The target is a HIT domain-containing protein from Candidatus Berkelbacteria: MDKCLFCQIIEGNLPCEKVLETSHYMAFKDIHPKAPVHVLIVPKRHVERPEELRAEELHDMFLGSEEIAQILGVKETGYRLIFNVGKHAGQEIDHVHLHLLGGAPSGRMF

The starting design is an 83-residue minibinder: DPNKKVVFIFFELDKEKNEFLLGVFVWDPERGQLVIDVYTNKKGFEASMQDILEDLREEFGVDEEELEEVREEFEEIVKEINQ

The predicted pose of the binder on its target:
């Protein structure tokens, strides 16, 4: 009913800097990056908790993260994926998403 | 124990195709996060290995028993990489 920010981006109602898109997810750059490379991998289906993702959705998102890392030049140096689980994890939007961070030699975002 | 950090490692190596994939998975219940450090390059992993172990101890507070298990697994992976 109420459309979240990510749903609006996926539907094309809000702009984004798209990196990759499949039938299961859209990946786009975070507007407030915490690392030289910071991409959000967002399932197209509005799901609020990671355990509600279907296996094929999760699998596609993780395979996609490798392809995105290659596109953005962080595959060789390594990259970090972060899944926030639950409300206290600092998740501002109730639409599950996977953070991909790279280009930093060390350190944690959170 | 819902507050315990949990670490596990996924590793695949195909020497004929020169394909390497390693993931270090950390469940951090204090932050409510699943964190996955991914390496697809042997030299990148080897260069980061000690930093990964220090990060597990210092940032995630992984206990020494689990850290030793991870260290042993890393050592086995390094042997496999180098024959």
């Amino acid at each position: 009913m109420d459309k979240c920010l990510f749903c609006q981006i996926i539907e094309g109602n809000l702009p984004c800097e798209k990196v990759l898109e499949t039938s299961h997810y859209m990946a786009f750059k975070d507007i407030h990056p915490k690392a030289p490379v910071h991409v959000l991998i967002v399932p197209k289906r509005h799901v609020e908790r990671p355990e509600e993702l279907r296996a094929e959705e999760l699998h596609d998102m993780f395979l996609g993260s490798e392809e995105i890392a290659q596109i953005l030049g962080v595959k060789e140096t390594g990259y970090r994926l972060i899944f926030n689980v639950g409300k206290h994890a600092g998740q501002e939007i109730d639409h599950v998403h996977l953070h991909l961070l790279g280009g930093a030699p060390s350190g944690r975002m959170f | 124990d819902p507050n315990k950090k949990v670490v596990f490692i996924f590793f695949e190596l195909d020497k004929e195709k020169n394909e390497f994939l390693l993931g270090v998975f950390v469940w951090d219940p204090e932050r409510g996060q699943l964190v996955i450090d991914v390496y697809t390059n042997k030299k990148g992993f080897e260069a980061s290995m000690q930093d990964i172990l220090e990060d597990l101890r210092e940032e995630f507070g992984v206990d020494e028993e689990e850290l030793e298990e991870v260290r042993e697994e890393f050592e086995e992976i390094v042997k496999e990489i180098n024959q």

The binder's third strand pairs with the target's backbone from Tyr79 to Val85, and the following loop and helix lie alongside. Below, residues numbered 62 or higher are the target's; lower numbers and all swaps are the binder's. Each variant is made from, and compared with, the running best. All structures and outcomes are computed and would need experiments to confirm them.

Are E30N and N41Y expected to increase affinity?

Prediction: No; a large decrease is expected. Loop residue Glu30 has no steady contact, but Asn41 hydrogen-bonds to target Glu76, and tyrosine may be too bulky there. The variant has no reliable placement, so its contacts are unknown.

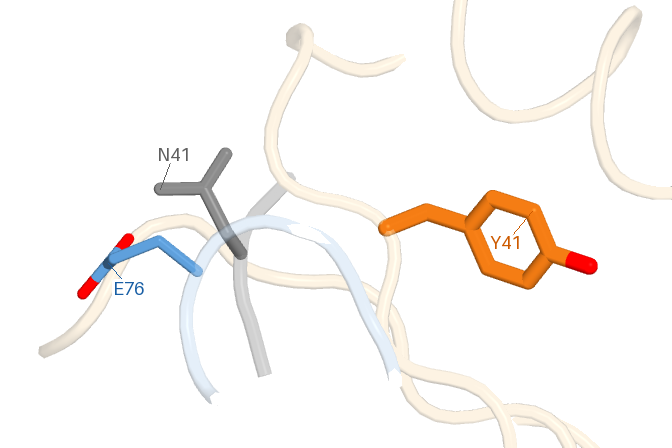
N41Y overlaid on the earlier pose near Glu76, with the old side chain gray, the new one orange and the target blue. Here and below, any dashes link polar atoms that lie close in one sampled model; the text counts only contacts that most of the models share.

Describe the change in predicted affinity from K17G, R31A and T40S.

Prediction: It falls sharply, and the binding mode becomes uncertain. Of these loop residues, Lys17 has no steady contact and Arg31 only grazes the target. Thr40 rests against Lys75 and hydrogen-bonds to its backbone. Serine keeps the hydroxyl, so the missing methyl may matter, though the other swaps could contribute.

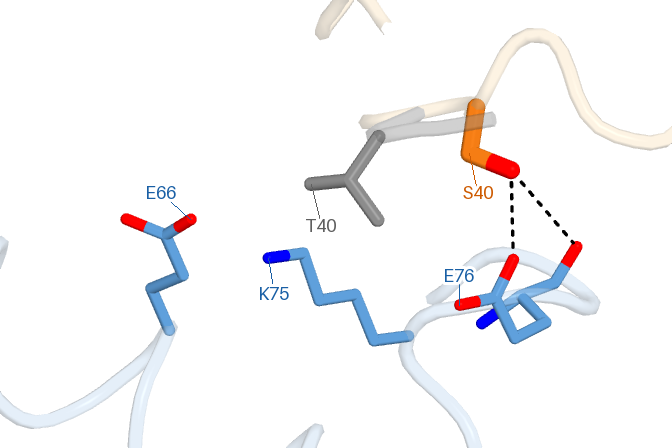
T40S near Glu66, Lys75 and Glu76.

How do V38K and T40D change modelled binding?

Prediction: They erode it severely, leaving no dependable pose. Val38, on the pairing strand, lies against Tyr79 and Leu81, a greasy spot that probably suits lysine poorly. Aspartate at 40 also brings negative charge near Glu76.

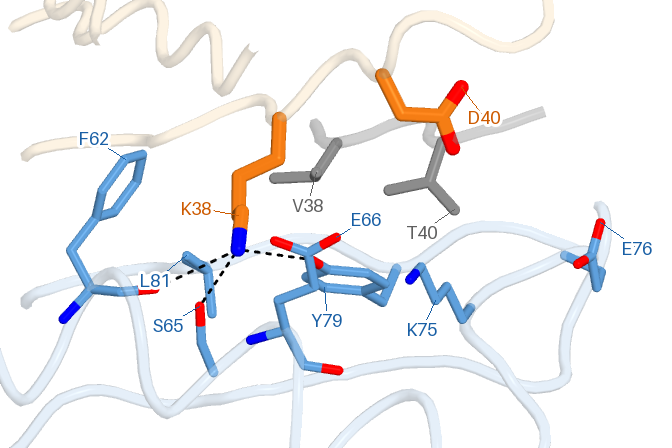
V38K and T40D near Lys75, Glu76, Tyr79 and Leu81.

Should G44A and S48D raise affinity?

Prediction: Yes, an increase is expected. Neither original helix residue has a steady contact. Ala44 now sits against Thr77, which Asp48 just brushes. Alanine also favors a helix more than glycine does, though either swap could supply the gain. This becomes the running best.

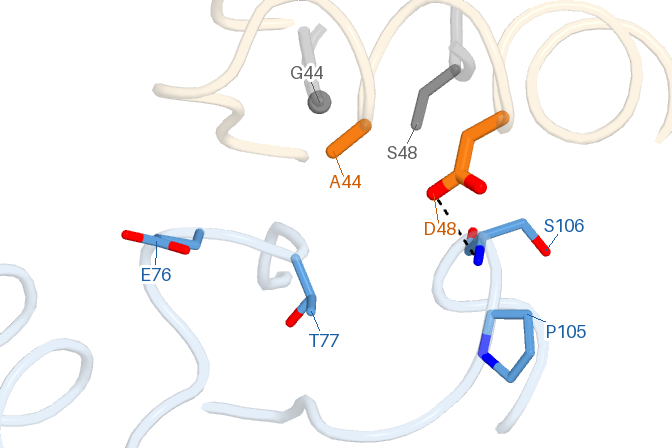
G44A and S48D near Glu76, Thr77 and Ser106.

What happens to predicted affinity with Q33Y, V35W and D48S?

Prediction: It drops steeply. On the pairing strand, Gln33 hydrogen-bonds to Asn84, Val35 touches Arg80, and both lean on Ile82. Two large rings may crowd this face, while Asp48 has only slight contact to lose. No trustworthy complex emerges to check this.

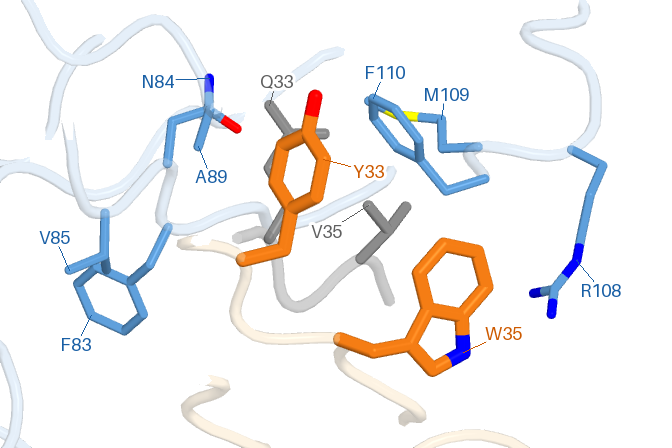
Q33Y and V35W near Phe83, Asn84 and Arg108.

Briefly, how do G32R and Y39F affect modelled binding?

Prediction: They leave it about as is. Arg32 keeps glycine's backbone bond to Val85 and adds another hydrogen bond to that backbone, while Glu59 gains a salt bridge to Arg80. Phe39 covers Gly78 as tyrosine does, suggesting the hydroxyl is dispensable. Neither swap is kept.

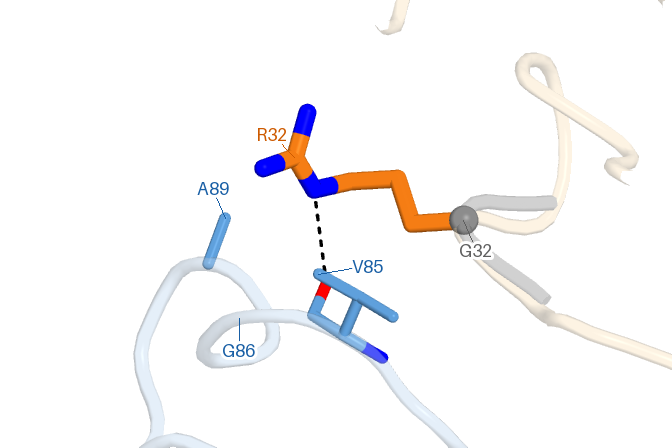
G32R near Val85, Gly86 and Ala89.

Is higher affinity expected from D37N and Y39M?

Prediction: No; a decrease is expected. Neutral Asn37 reduces the salt bridge with Arg80 to a hydrogen bond, and flexible Met39 loses the ring's contact with Gly78. New contacts, Glu59 with Arg80 and Gln33 against Asn84, apparently fail to compensate.

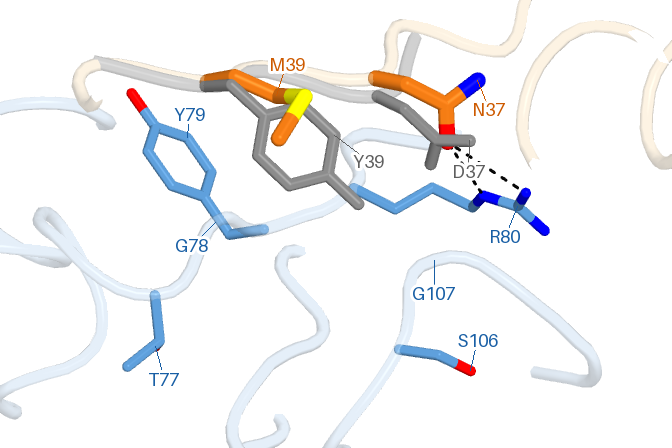
D37N and Y39M near Gly78 and Arg80.

Describe the effect of F10Y and D51A on predicted affinity.

Prediction: It rises. Position 10, in the first strand, has no steady contact before or after. In the helix, Ala51 gives up aspartate's packing and salt bridge with Arg108. The contacts do not explain the gain; a steadier helix is one possibility. Both swaps join the running best.

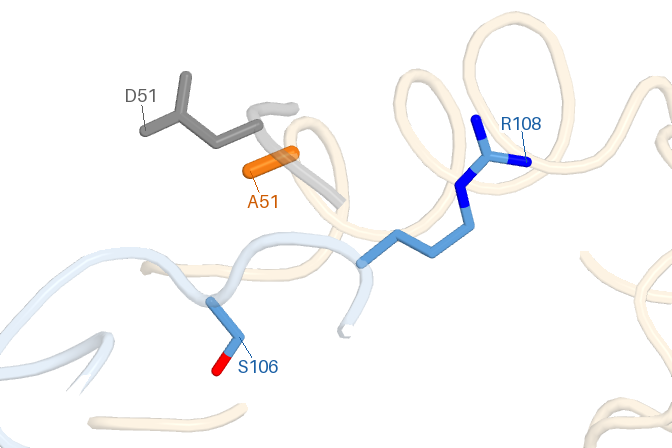
D51A near Ser106 and Arg108.

How does modelled binding respond to G32S, A44D and D48N?

Prediction: It weakens. Ser32 keeps the backbone bond to Val85, but positions 44 and 48 lose touch with Thr77. Asp44 instead grazes Glu76, whose like charge may repel it. Packing also disappears between Val38 and Leu81, Tyr39 and Gly78, and Asn41 and Glu76, suggesting that this end loosens.

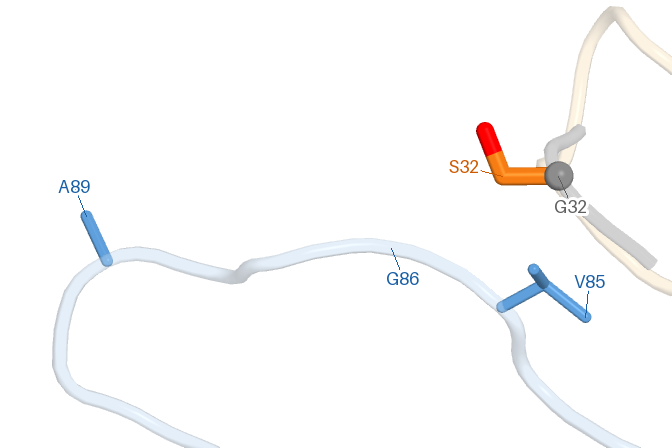
G32S near Val85, Gly86 and Ala89.

Are R31E, L34K and N41F likely to increase affinity?

Prediction: No; a large decrease is expected, with no credible pose. Arg31 has no steady contact here. Leu34 pairs with the backbone of Phe83, and lysine may be poorly accommodated beside that ring. Phe41 cannot make asparagine's side-chain hydrogen bond to Glu76.

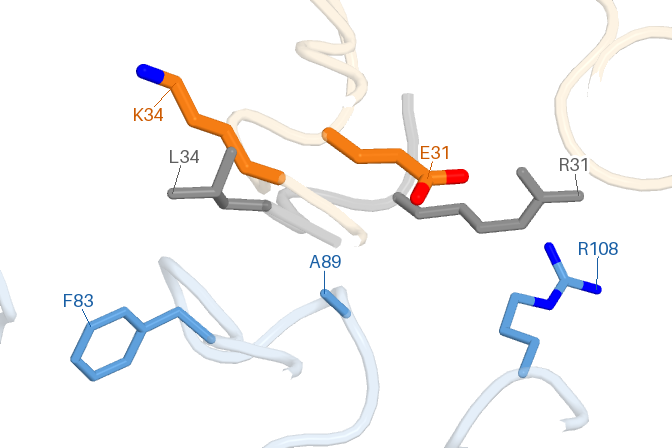
L34K and R31E overlaid on the earlier pose near Phe83, Ala89 and Arg108.

What change in predicted affinity follows Q33F and I36E?

Prediction: It falls a long way, and the binder's placement is unresolved. Phenylalanine cannot reproduce Gln33's hydrogen bond to Asn84. Ile36 pairs with Leu81 and lies against Phe62, where burying glutamate's charge would probably be costly.

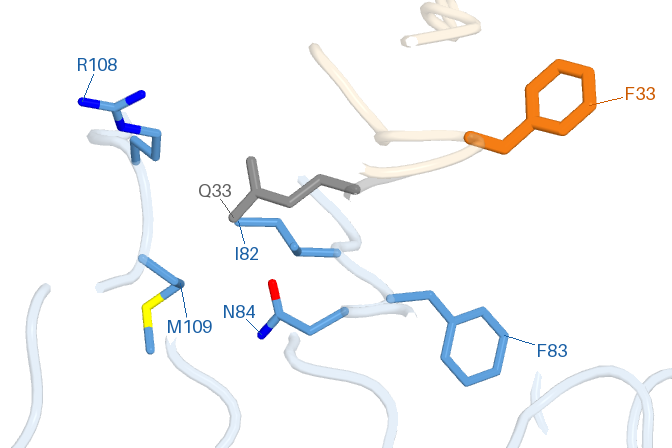
Q33F overlaid on the earlier pose near Ile82, Phe83 and Asn84.

Explain briefly how L34A, I36P and D55E alter modelled binding.

Prediction: They erode it greatly, and no convincing pose remains. Proline lacks the backbone NH used in strand pairing, so it plausibly disrupts the link to Leu81. Ala34 removes hydrophobic bulk near Phe83, and Glu55 lengthens a helix side chain that already reaches Arg80.

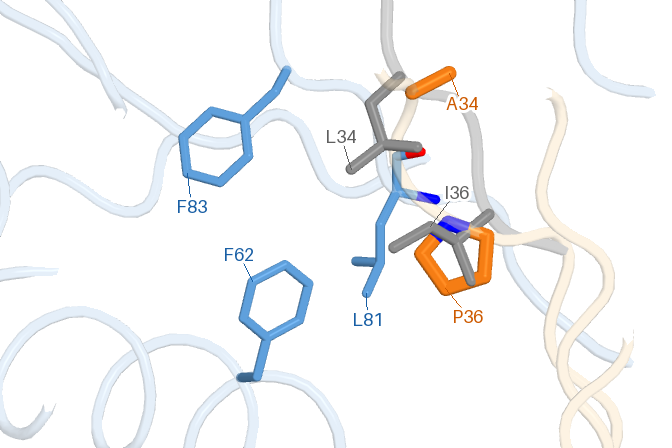
I36P and L34A overlaid on the earlier pose near Phe62, Leu81 and Phe83.

Should G32Q, Q50E and A51F raise affinity?

Prediction: Yes, an increase is expected. Gln32 keeps the bond to Val85 and adds a backbone bond and packing with Gly86, apparently extending the pairing. Gln33 also settles against Asn84. In the helix, position 50 still has no steady contact, while Phe51 lightly meets Ser106 and Arg108. All three enter the running best, their separate contributions unknown.

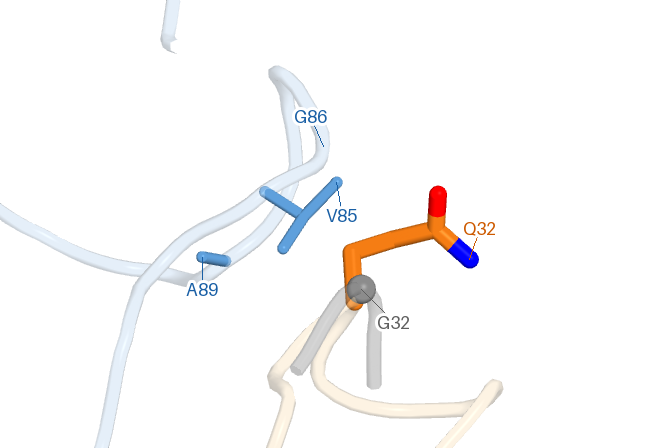
G32Q near Val85, Gly86 and Ala89.

Describe how predicted affinity shifts with V35Y, V38K and D48S.

Prediction: It falls sharply despite added contacts. Tyr35 retains valine's partners, Arg80 and Ile82. Lys38 gains a salt bridge to Glu66 and another hydrogen bond to Tyr79 but leaves Leu81, and Ser48 loses light contacts with Thr77 and Ser106. Both Lys38 variants fare poorly, hinting that polar bonds cannot replace valine's hydrophobic fit, though neither isolates that swap.

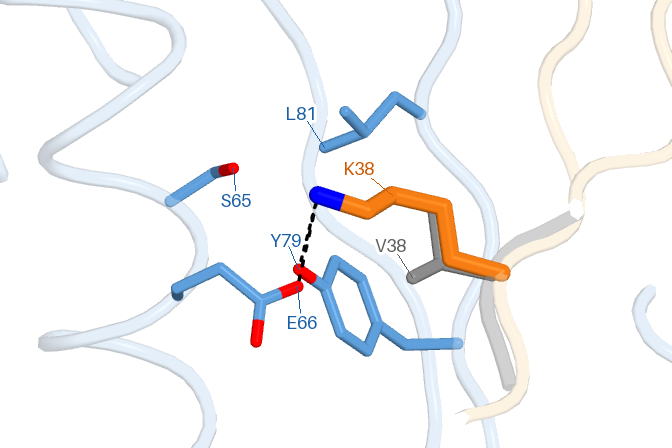
V38K near Glu66, Tyr79 and Leu81.

What do Q32V, L34I and D55Q do to modelled binding?

Prediction: They erode it heavily. Val32 packs against Val85, Gly86 and His88 but loses the Gly86 backbone bond. Ile34 stays paired with Phe83 and adds contact with Val85. Neutral Gln55 trades the Arg80 salt bridge for contact with Met109. Although Glu59 picks up Arg80, the lost polar links may outweigh these gains.

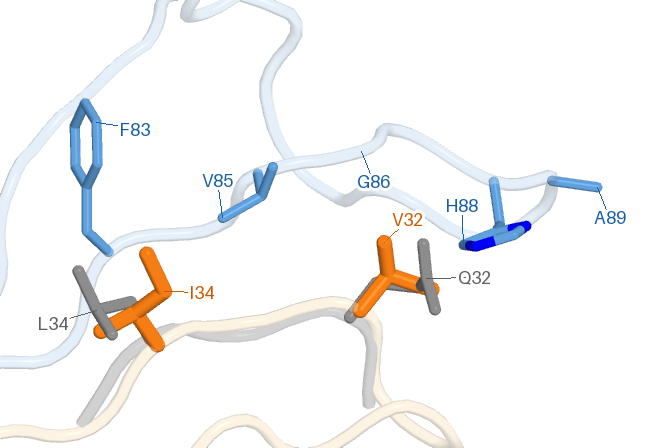
Q32V and L34I near Phe83, Val85, Gly86 and His88.

Are K17T, G23K and E30V expected to increase affinity?

Prediction: Yes, an increase is expected. Loop position 17 and second-strand position 23 have no steady contact before or after. Val30 loses glutamate's faint touch on His88, and Gln33 stops packing against Asn84 while keeping its hydrogen bond. These contacts do not account for the gain, which may arise within the binder's fold. All three swaps are kept.

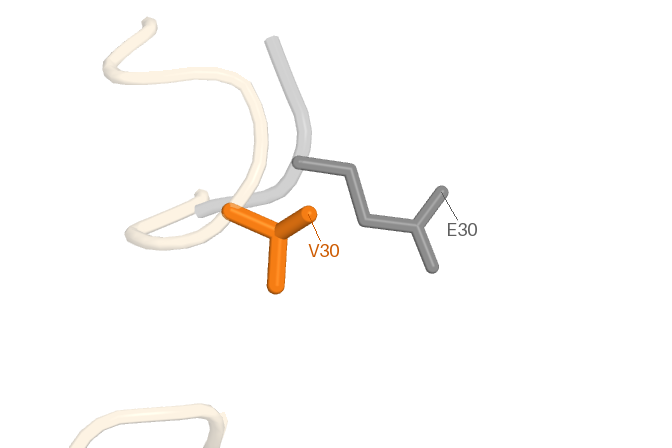
E30V, with no target residue close enough to draw.

That variant is the overall best, with a confidently modelled interface and predicted binding far better than the start's: DPNKKVVFIYFELDKETNEFLLKVFVWDPVRQQLVIDVYTNKKAFEADMEFILEDLREEFGVDEEELEEVREEFEEIVKEINQ

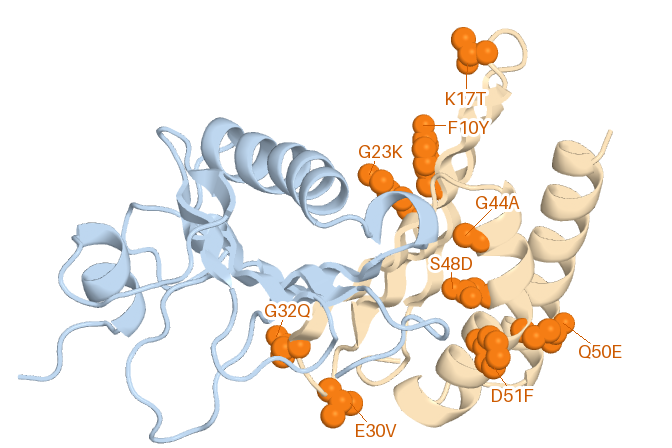
The final complex, target pale blue and binder pale orange, with side chains changed from the start as orange spheres.

The predictions favor an unbroken strand whose positions 32, 34, 36 and 38 pair with the target's Val85 and Gly86, Phe83, Leu81 and Tyr79, respectively. They favor glutamine at 32 and 33, aliphatic side chains at 34, 35, 36 and 38, and an aromatic ring at 39 over Gly78. Aspartates at 37 and 55 suit Arg80, small polar Thr40 and Asn41 suit Lys75 and Glu76, and alanine at 44 fits against Thr77. In the best design, Trp27 also rests on Val85 and Phe51 on Ser106.

Because every variant combines swaps, the cautions are tentative. The predictions disfavor charge at 34, 36 or 38, proline in the pairing strand, large rings at 33, 35 or 41, acid at 40 or 44, and neutralizing either aspartate that holds Arg80.